A tryptophan lies among leucine, alanine and arginine side chains on a helical face of the target, the luciferase-like domain-containing protein from Acidimicrobiales. That face was the landing site for an 89-residue minibinder, which a script edited in successive variants. Every structure and binding verdict here came from computation, not from experiment.

The target sequence: MVNWLSVEDTTRVTAIVRGAAAAAGRPEPELVARLFVCPSTERDLVLAQAKRLVAAYVNVPVYRAFHEWIGRTEVLGEHWERWDAGDRAGSLEAMPDEVVDDLLVHGSPDECRAHLDRYVAAGITTPVLSIVPLAGVDVDAAVRDLAPTGNR

The starting binder: SVTAKELLEIAEDIKRKAREQSEPPETIAKLIDRAIGILSIHFMMDMQHPYVQRAIQTLMEAIEELFKNGFITEDLKAMYQFLKNMKEL

Structure prediction before any mutation:
């Protein structure tokens, strides 16, 4: 699940990867990332639905270790405590909105495009978009609205 | 789009291939990963549907077949735990 990074996570990972390539005398690598996008302004519904997916990922041991390493030990501490106790509903209640906001690109189409631009600025050379049809989002419309060539 | 019944059929086909060893285990692992993508992207709000629950279980069993046949990777272990987590949510 390394491919589910925030913009800040991406900046750090990109710096590490490019630094290792430079130390080895290798050219800068192309950085391809899969980004999860749900262009919906129904924020409460999007967050409630996305928290299930995030919880499933961050409770895989290798991904939990990654998110602890990248700096989420405190922010996810209560979520993990409730999960470890077997309290699935309580763990979802303890999932911070801001973790979902960091990991999922969501909001109006303009807000999604601005968020995607931040990923490119963080070093993604080839963003691969996965539309997540939360809150009843129409996948075909979302693809058209967010296609890089469709706006420029 | 893929229906819950079609997701189950995909999972059952993957398990059959794993059990019969009719394709390389690396190929089967890629099919499992694709099915997990379909599951997590398109069926997140339908996790309690009987066909979706059975599809999750069937994909876990396909991974178990690969393990039984000696093909064990960290990616497969991570996929197995992810499926188990999804099943419980």
């Amino acid at each position: 699940m390394v491919n589910w990074l925030s913009v800040e996570d991406t900046t750090r990972v990109t710096a590490i990867v490019r630094g290792a390539a430079a130390a080895a005398g290798r050219p800068e690598p192309e950085l391809v990332a899969r980004l999860f996008v749900c262009p919906s302004t129904e924020r409460d519904l999007v967050l409630a639905q996305a928290k299930r997916l995030v919880a499933a990922y961050v409770n895989v041991p290798v991904y939990r270790a990654f998110h602890e390493w990248i700096g989420r030990t405190e922010v996810l501490g209560e979520h993990w405590e409730r999960w470890d106790a077997g309290d699935r509903a309580g763990s979802l209640e303890a999932m911070p909105d801001e973790v979902v906001d960091d990991l999922l690109v969501h909001g109006s189409p303009d807000e999604c495009r601005a968020h995607l631009d931040r990923y490119v600025a963080a070093g993604i050379t080839t963003p691969v978009l996965s539309i997540v049809p939360l809150a009843g989002v129409d996948v075909d419309a979302a693809v058209r609205d967010l296609a890089p060539t469709g706006n420029r | 789009s893929v229906t819950a019944k079609e997701l189950l059929e995909i999972a059952e086909d993957i398990k059959r291939k794993a059990r019969e060893q009719s394709e390389p285990p690396e190929t089967i692992a890629k099919l499992i990963d694709r099915a997990i993508g379909i599951l997590s992207i398109h069926f997140m709000m339908d996790m309690q549907h009987p066909y979706v629950q059975r599809a999750i279980q069937t994909l876990m069993e396909a991974i178990e077949e690969l393990f039984k046949n000696g093909f064990i990777t960290e990616d497969l272990k991570a996929m197995y735990q992810f499926l188990k987590n999804m099943k419980e949510l």

The starting model used two binder helices. On helix 2, I41, M44 and M45 met the target's P133, L53 and Q49, respectively. On helix 4, F82 lay against the target's L53, A56, Y57 and V60, N85 hydrogen-bonded to the backbone of A56 and N59, and E88 formed a salt bridge with the target's R88. The binder's last residue, L89, rested against the tryptophan, W83. Each variant was compared with the parent sequence, meaning the best design up to that point.

Were the binder to take on M45->Q/A78->V/Q81->R, the predicted result would be a large loss of binding. Q45 added a hydrogen bond to the target's Q49, V78 pressed more closely against V60 and Y63, and R81 kept the old contacts with V60 and P61. These contacts did not explain the loss.

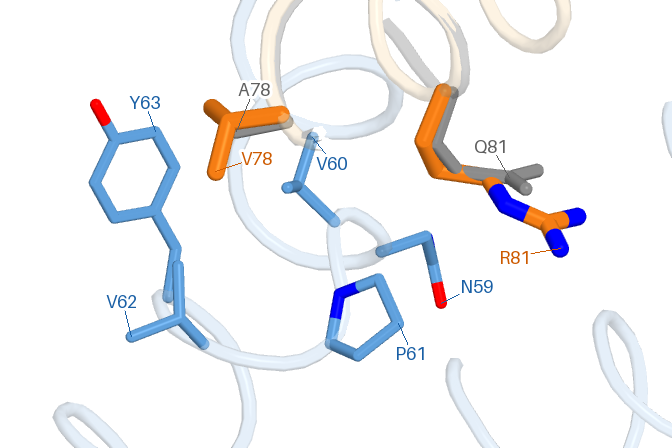
Q81->R and A78->V near the target's V60, P61, V62 and Y63, with old side chains gray, new ones orange and target residues blue. Only one of the repeated predictions is pictured each time, with dashes for its possible hydrogen bonds; the text follows the consensus of the predictions, so the two can differ.

For I41->Q/F82->Y/L89->W, predicted affinity fell far below that of the parent sequence. Q41 only brushed the target's P133, Y82 lost L53, and W89 lost both A56 and a backbone hydrogen bond to R52. The binder's N85 also gave up its bond to N59. Added polarity and bulk may each have hurt, but the edits could not be separated.

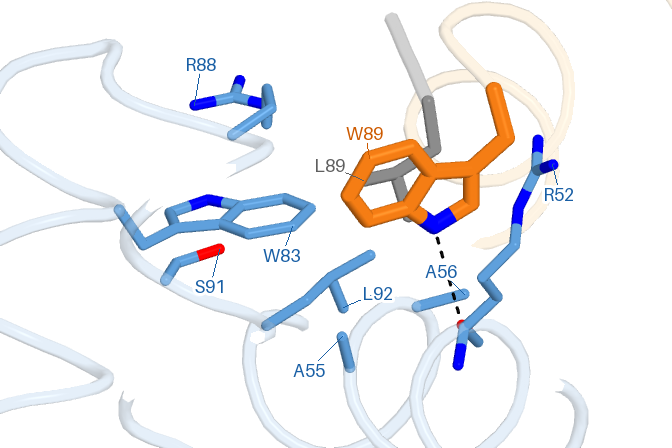
L89->W beside the target's R52, A56, W83, R88 and L92.

It would seem from the model that L89->Y alone left affinity much lower. Leucine had fitted among the target's R52, A56, W83, R88 and L92. Tyrosine kept the last three and touched A55, but lost A56 and R52, backbone bond included. A long, flat ring probably fitted this hollow less well than a compact, branched side chain.

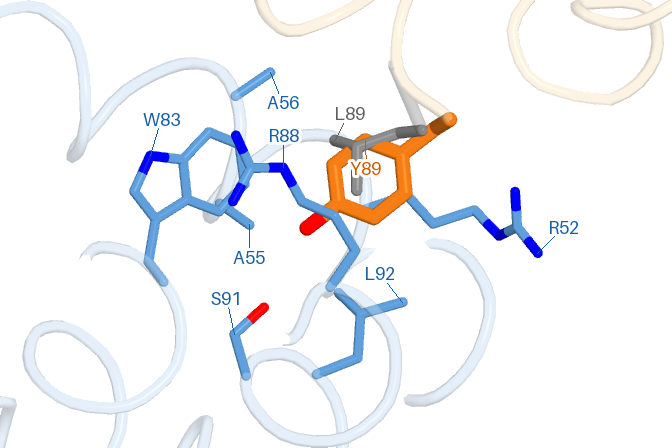
L89->Y among the target's R52, A55, A56, W83 and L92.

Our model estimated that L89->P sharply diminished binding. Proline held no lasting contact with the target, the binder shifted, and N85 lost its hydrogen bond to N59. A new contact between the binder's M86 and the target's L53 did not compensate. Proline's short, rigid ring apparently could not fill the space that leucine had occupied.

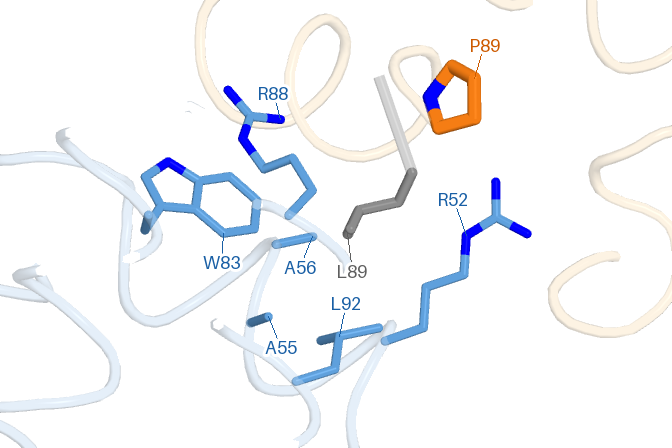
L89->P with the target's R52, A56, W83 and L92.

The M45->S/F82->K/E88->D variant was weighed against the parent sequence, and its predicted binding was worse. S45 only grazed the target's Q49, while D88 preserved the salt bridge. K82 retained just A56 from the patch that phenylalanine had covered. A charge on that largely nonpolar surface was a plausible cost, though it was not tested alone.

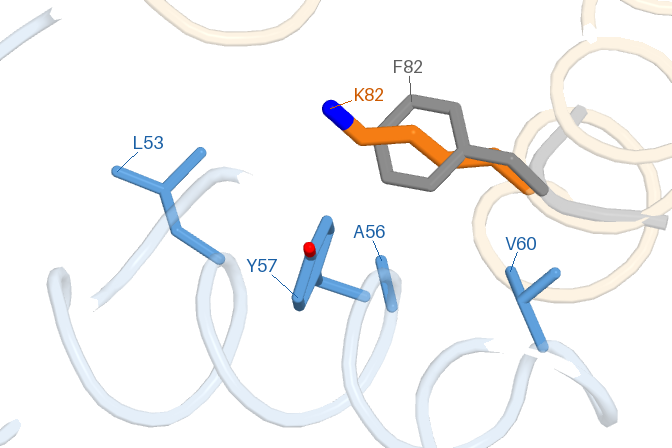
F82->K facing the target's L53, A56, Y57 and V60.

Variant I41->S, modelled against the target, showed a large loss in affinity. Isoleucine had leaned on the target's P133, whereas serine barely reached it or I131. As the only edit, it suggested that this spot needed more nonpolar surface than a small hydroxyl-bearing side chain could offer.

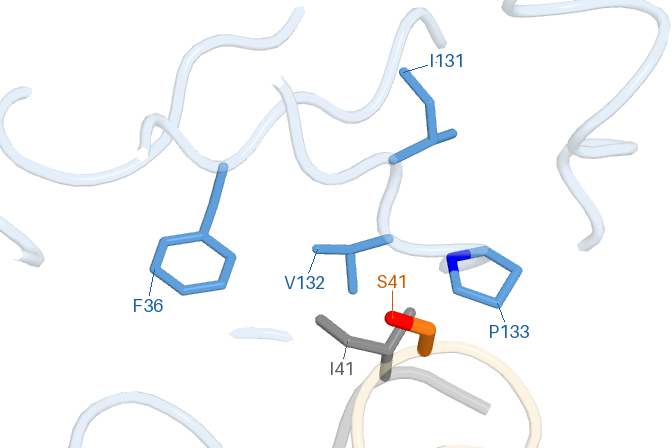
I41->S near the target's I131, V132 and P133.

With S40->L/A78->E/E88->R, the binder would be expected to bind much more weakly. L40 made only glancing contacts around the target's F36 and Y57, and E78 brought a carboxylate against V60 and V62. The binder's new arginine faced the target's R88, replacing a salt bridge with like charges. Either charged edit could have contributed.

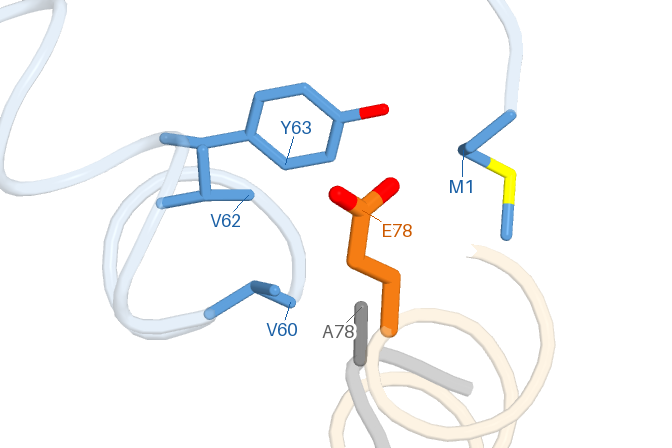
A78->E beside the target's V60, V62 and Y63.

Under A78->L/Q81->L/M86->A, computed affinity dropped steeply. L78 reached the target's V62 and L81 kept V60 and P61, but A86 nearly lost touch with A56. The binder's F82 also slipped off V60, and L89 off the target's R88. The extra leucines may have disturbed the seating of helix 4, as might the loss of methionine.

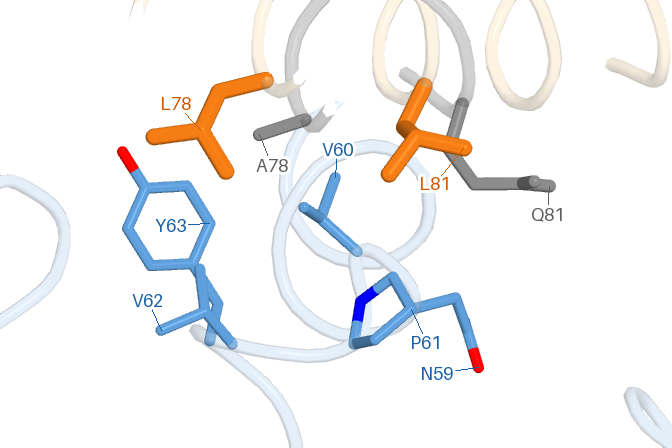
Q81->L and A78->L along the target's V60, P61, V62 and Y63.

The model suggested that G37->E/S40->D/F82->L left affinity higher. Glycine had made no stable contact, but E37 lay against the target's R34. Serine had merely skimmed L53, but D40 formed a salt bridge with R34, hydrogen-bonded to Y57 and touched F36. L82 gave up L53 while holding A56, Y57 and V60, and the binder's I41 now met S130.

An arginine and a tyrosine hydroxyl are natural partners for a carboxylate, so D40 offered an attractive explanation, although no variant isolated it. All three edits passed into the new parent sequence.

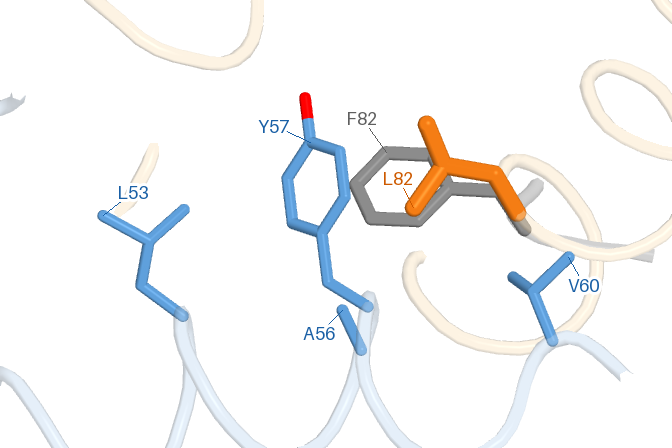
F82->L against the target's L53, A56, Y57 and V60.

We estimated computationally that A78->K/L82->T/E88->R greatly diminished binding. The model could not place this binder reliably, so there were no new contacts to interpret. The edits shortened the leucine that had covered the target's A56, Y57 and V60, added a charge near V62, and reversed the charge that had paired with the target's R88. Any of these might have mattered.

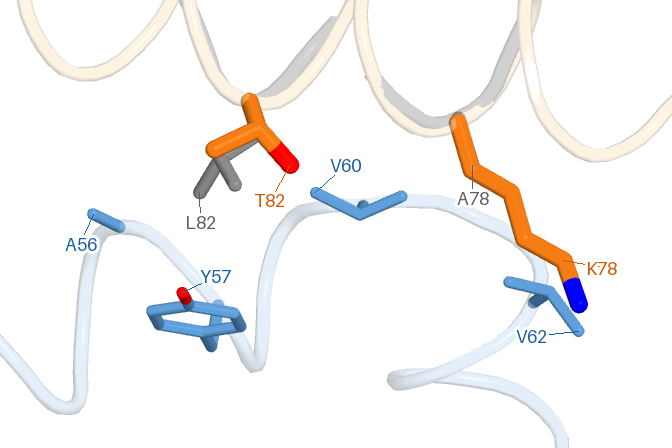
L82->T and A78->K, laid onto the parent sequence's pose, near the target's A56, Y57, V60 and V62.

When F71->Y was compared with the parent sequence, its predicted binding was about equivalent. This binder loop position made no persistent target contact with either ring, so the added hydroxyl presumably had little to act on. The parent sequence kept phenylalanine.

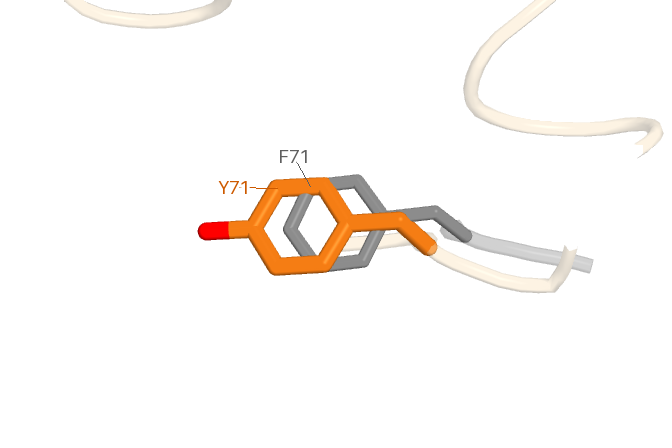
F71->Y, with no target residue close enough to be drawn.

Variant D40->E/I41->V/E88->M gave essentially no change in computed affinity. E40 preserved the salt bridge to the target's R34 and the hydrogen bond to Y57, and also reached L53. V41 traded S130 for V139, while M88 lay along the target's R88 without a salt bridge. That bridge therefore looked dispensable, unless the other edits masked its loss. None of the three was kept.

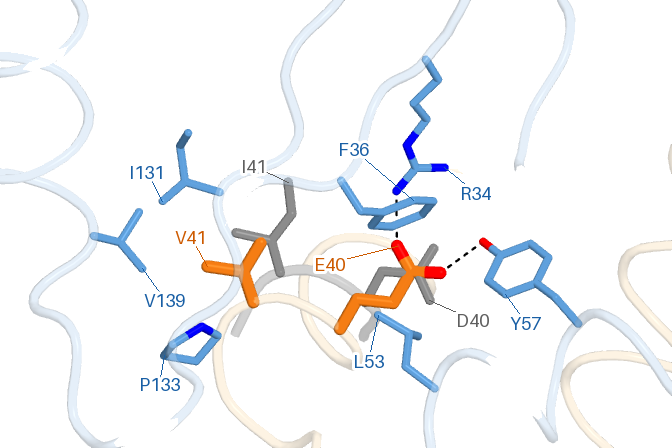
D40->E and I41->V near the target's R34, F36, Y57, P133 and V139.

Were I41->F/E88->D/L89->R introduced, the model would expect far weaker binding. F41 touched the target's R34 and S130, and the binder's E37 gained a salt bridge to R34. At the other end, D88 and R89 only brushed the target's R88, and leucine's contacts with R52, A55, A56, W83 and L92 vanished. That fitted the earlier single edits at 89, though the blame here could have been shared.

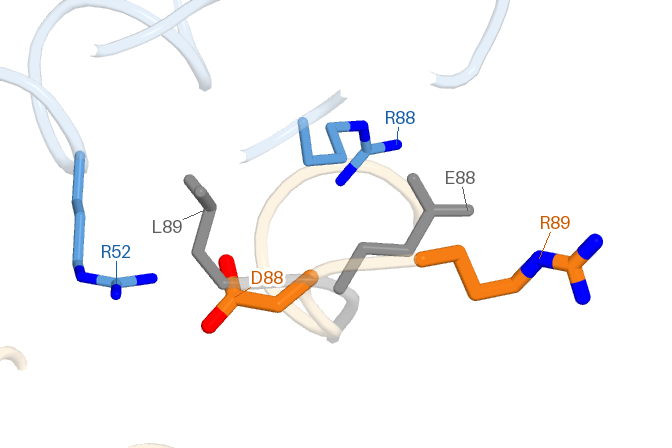
L89->R and E88->D near the target's R52 and R88, with the old binder laid onto the new pose.

For M47->P, predicted affinity improved over the parent sequence. Methionine in this binder loop had no regular target contact, and proline only skirted the target's Q49 and R52. The larger changes lay elsewhere: E37 gained a backbone hydrogen bond with the target's R34, D40 reached L53, and F43 met R52, while M45 and Q81 lost side-on contacts with Q49 and P61, respectively. Proline restricts the backbone, so it may have steadied the loop and adjusted how helix 2 sat. The edit joined the parent sequence.

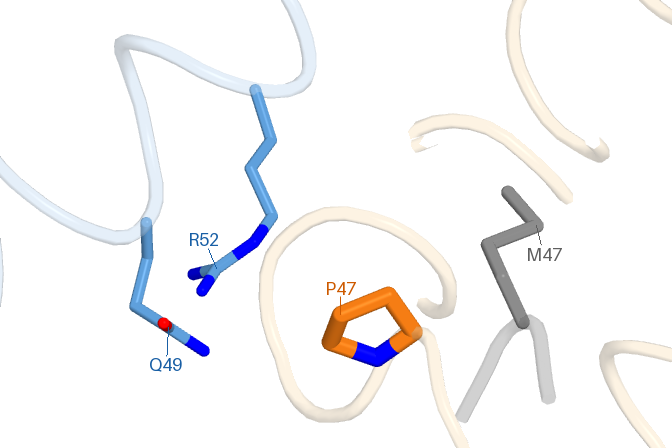
M47->P near the target's Q49 and R52.

It appeared from the prediction that D40->F/F43->L/Q81->M left affinity much lower. F40 touched the target's W4, F36, L53 and Y57 but could form neither the salt bridge to R34 nor the hydrogen bond to Y57. L43 drew away from R52 and L53, while M81 added P61. The binder's E37 picked up a salt bridge to R34 without rescuing the variant. Losing the acid at 40 was a likely cause, though not an isolated one.

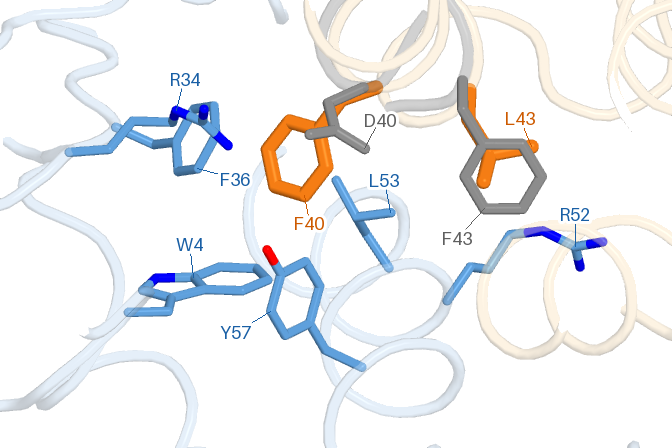
D40->F and F43->L among the target's R34, F36, R52, L53 and Y57.

Our model estimated that F43->K left binding about unchanged. Phenylalanine had rested on the target's R52 and L53, whereas lysine scarcely met R52. The binder's L89 regained its backbone hydrogen bond to R52, and M44 and M45 lost some contact with Q49. The ring at 43 thus seemed inessential, but the parent sequence stayed as it was.

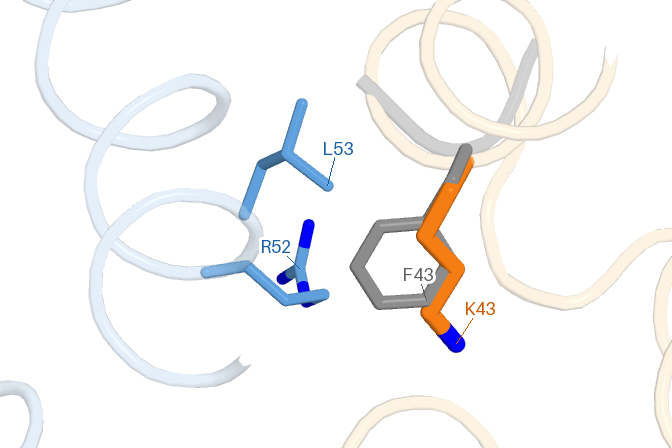
F43->K beside the target's R52 and L53.

The best design overall carried G37->E/S40->D/M47->P/F82->L. It was predicted to bind far better than the starting binder, with a confidently modelled interface.

Its sequence: SVTAKELLEIAEDIKRKAREQSEPPETIAKLIDRAIEILDIHFMMDPQHPYVQRAIQTLMEAIEELFKNGFITEDLKAMYQLLKNMKEL

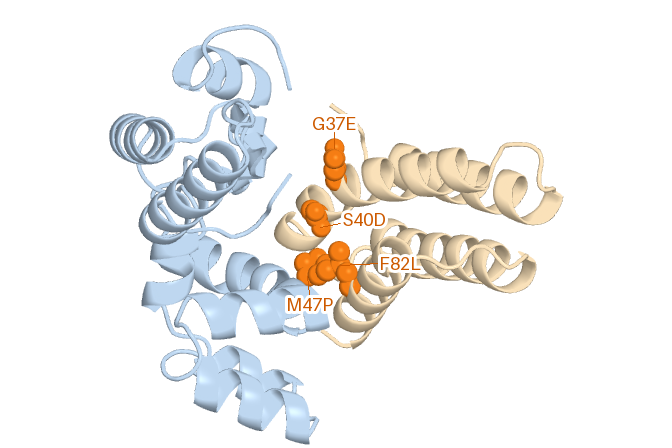
The whole final complex, with the target pale blue, the binder pale orange and the side chains that differ from the start as orange spheres.

For this target, the predictions favored leucine at binder position 89, in the hollow beside the target's W83, and a nonpolar side chain such as leucine at 82, over A56, Y57 and V60. They favored an acid at 40, aspartate or apparently glutamate, to engage the target's R34 and Y57, with E37 alongside. Position 41 suited isoleucine, or perhaps valine, and the loop at 47 suited proline. The binder's M44, against Q49, A50, L53 and V132, and N85, bonded to the target's backbone, also carried the modelled interface, though neither was ever edited.

Positions 43 and 71 looked tolerant. The clearest things to avoid were tyrosine or proline at 89 and serine at 41. Less certainly, since they came only alongside other edits, the predictions also disfavored tryptophan or arginine at 89, polar or charged residues at 82, bulky nonpolar residues at 40, anything larger than alanine at 78, and a positive charge at 88 facing the target's own R88.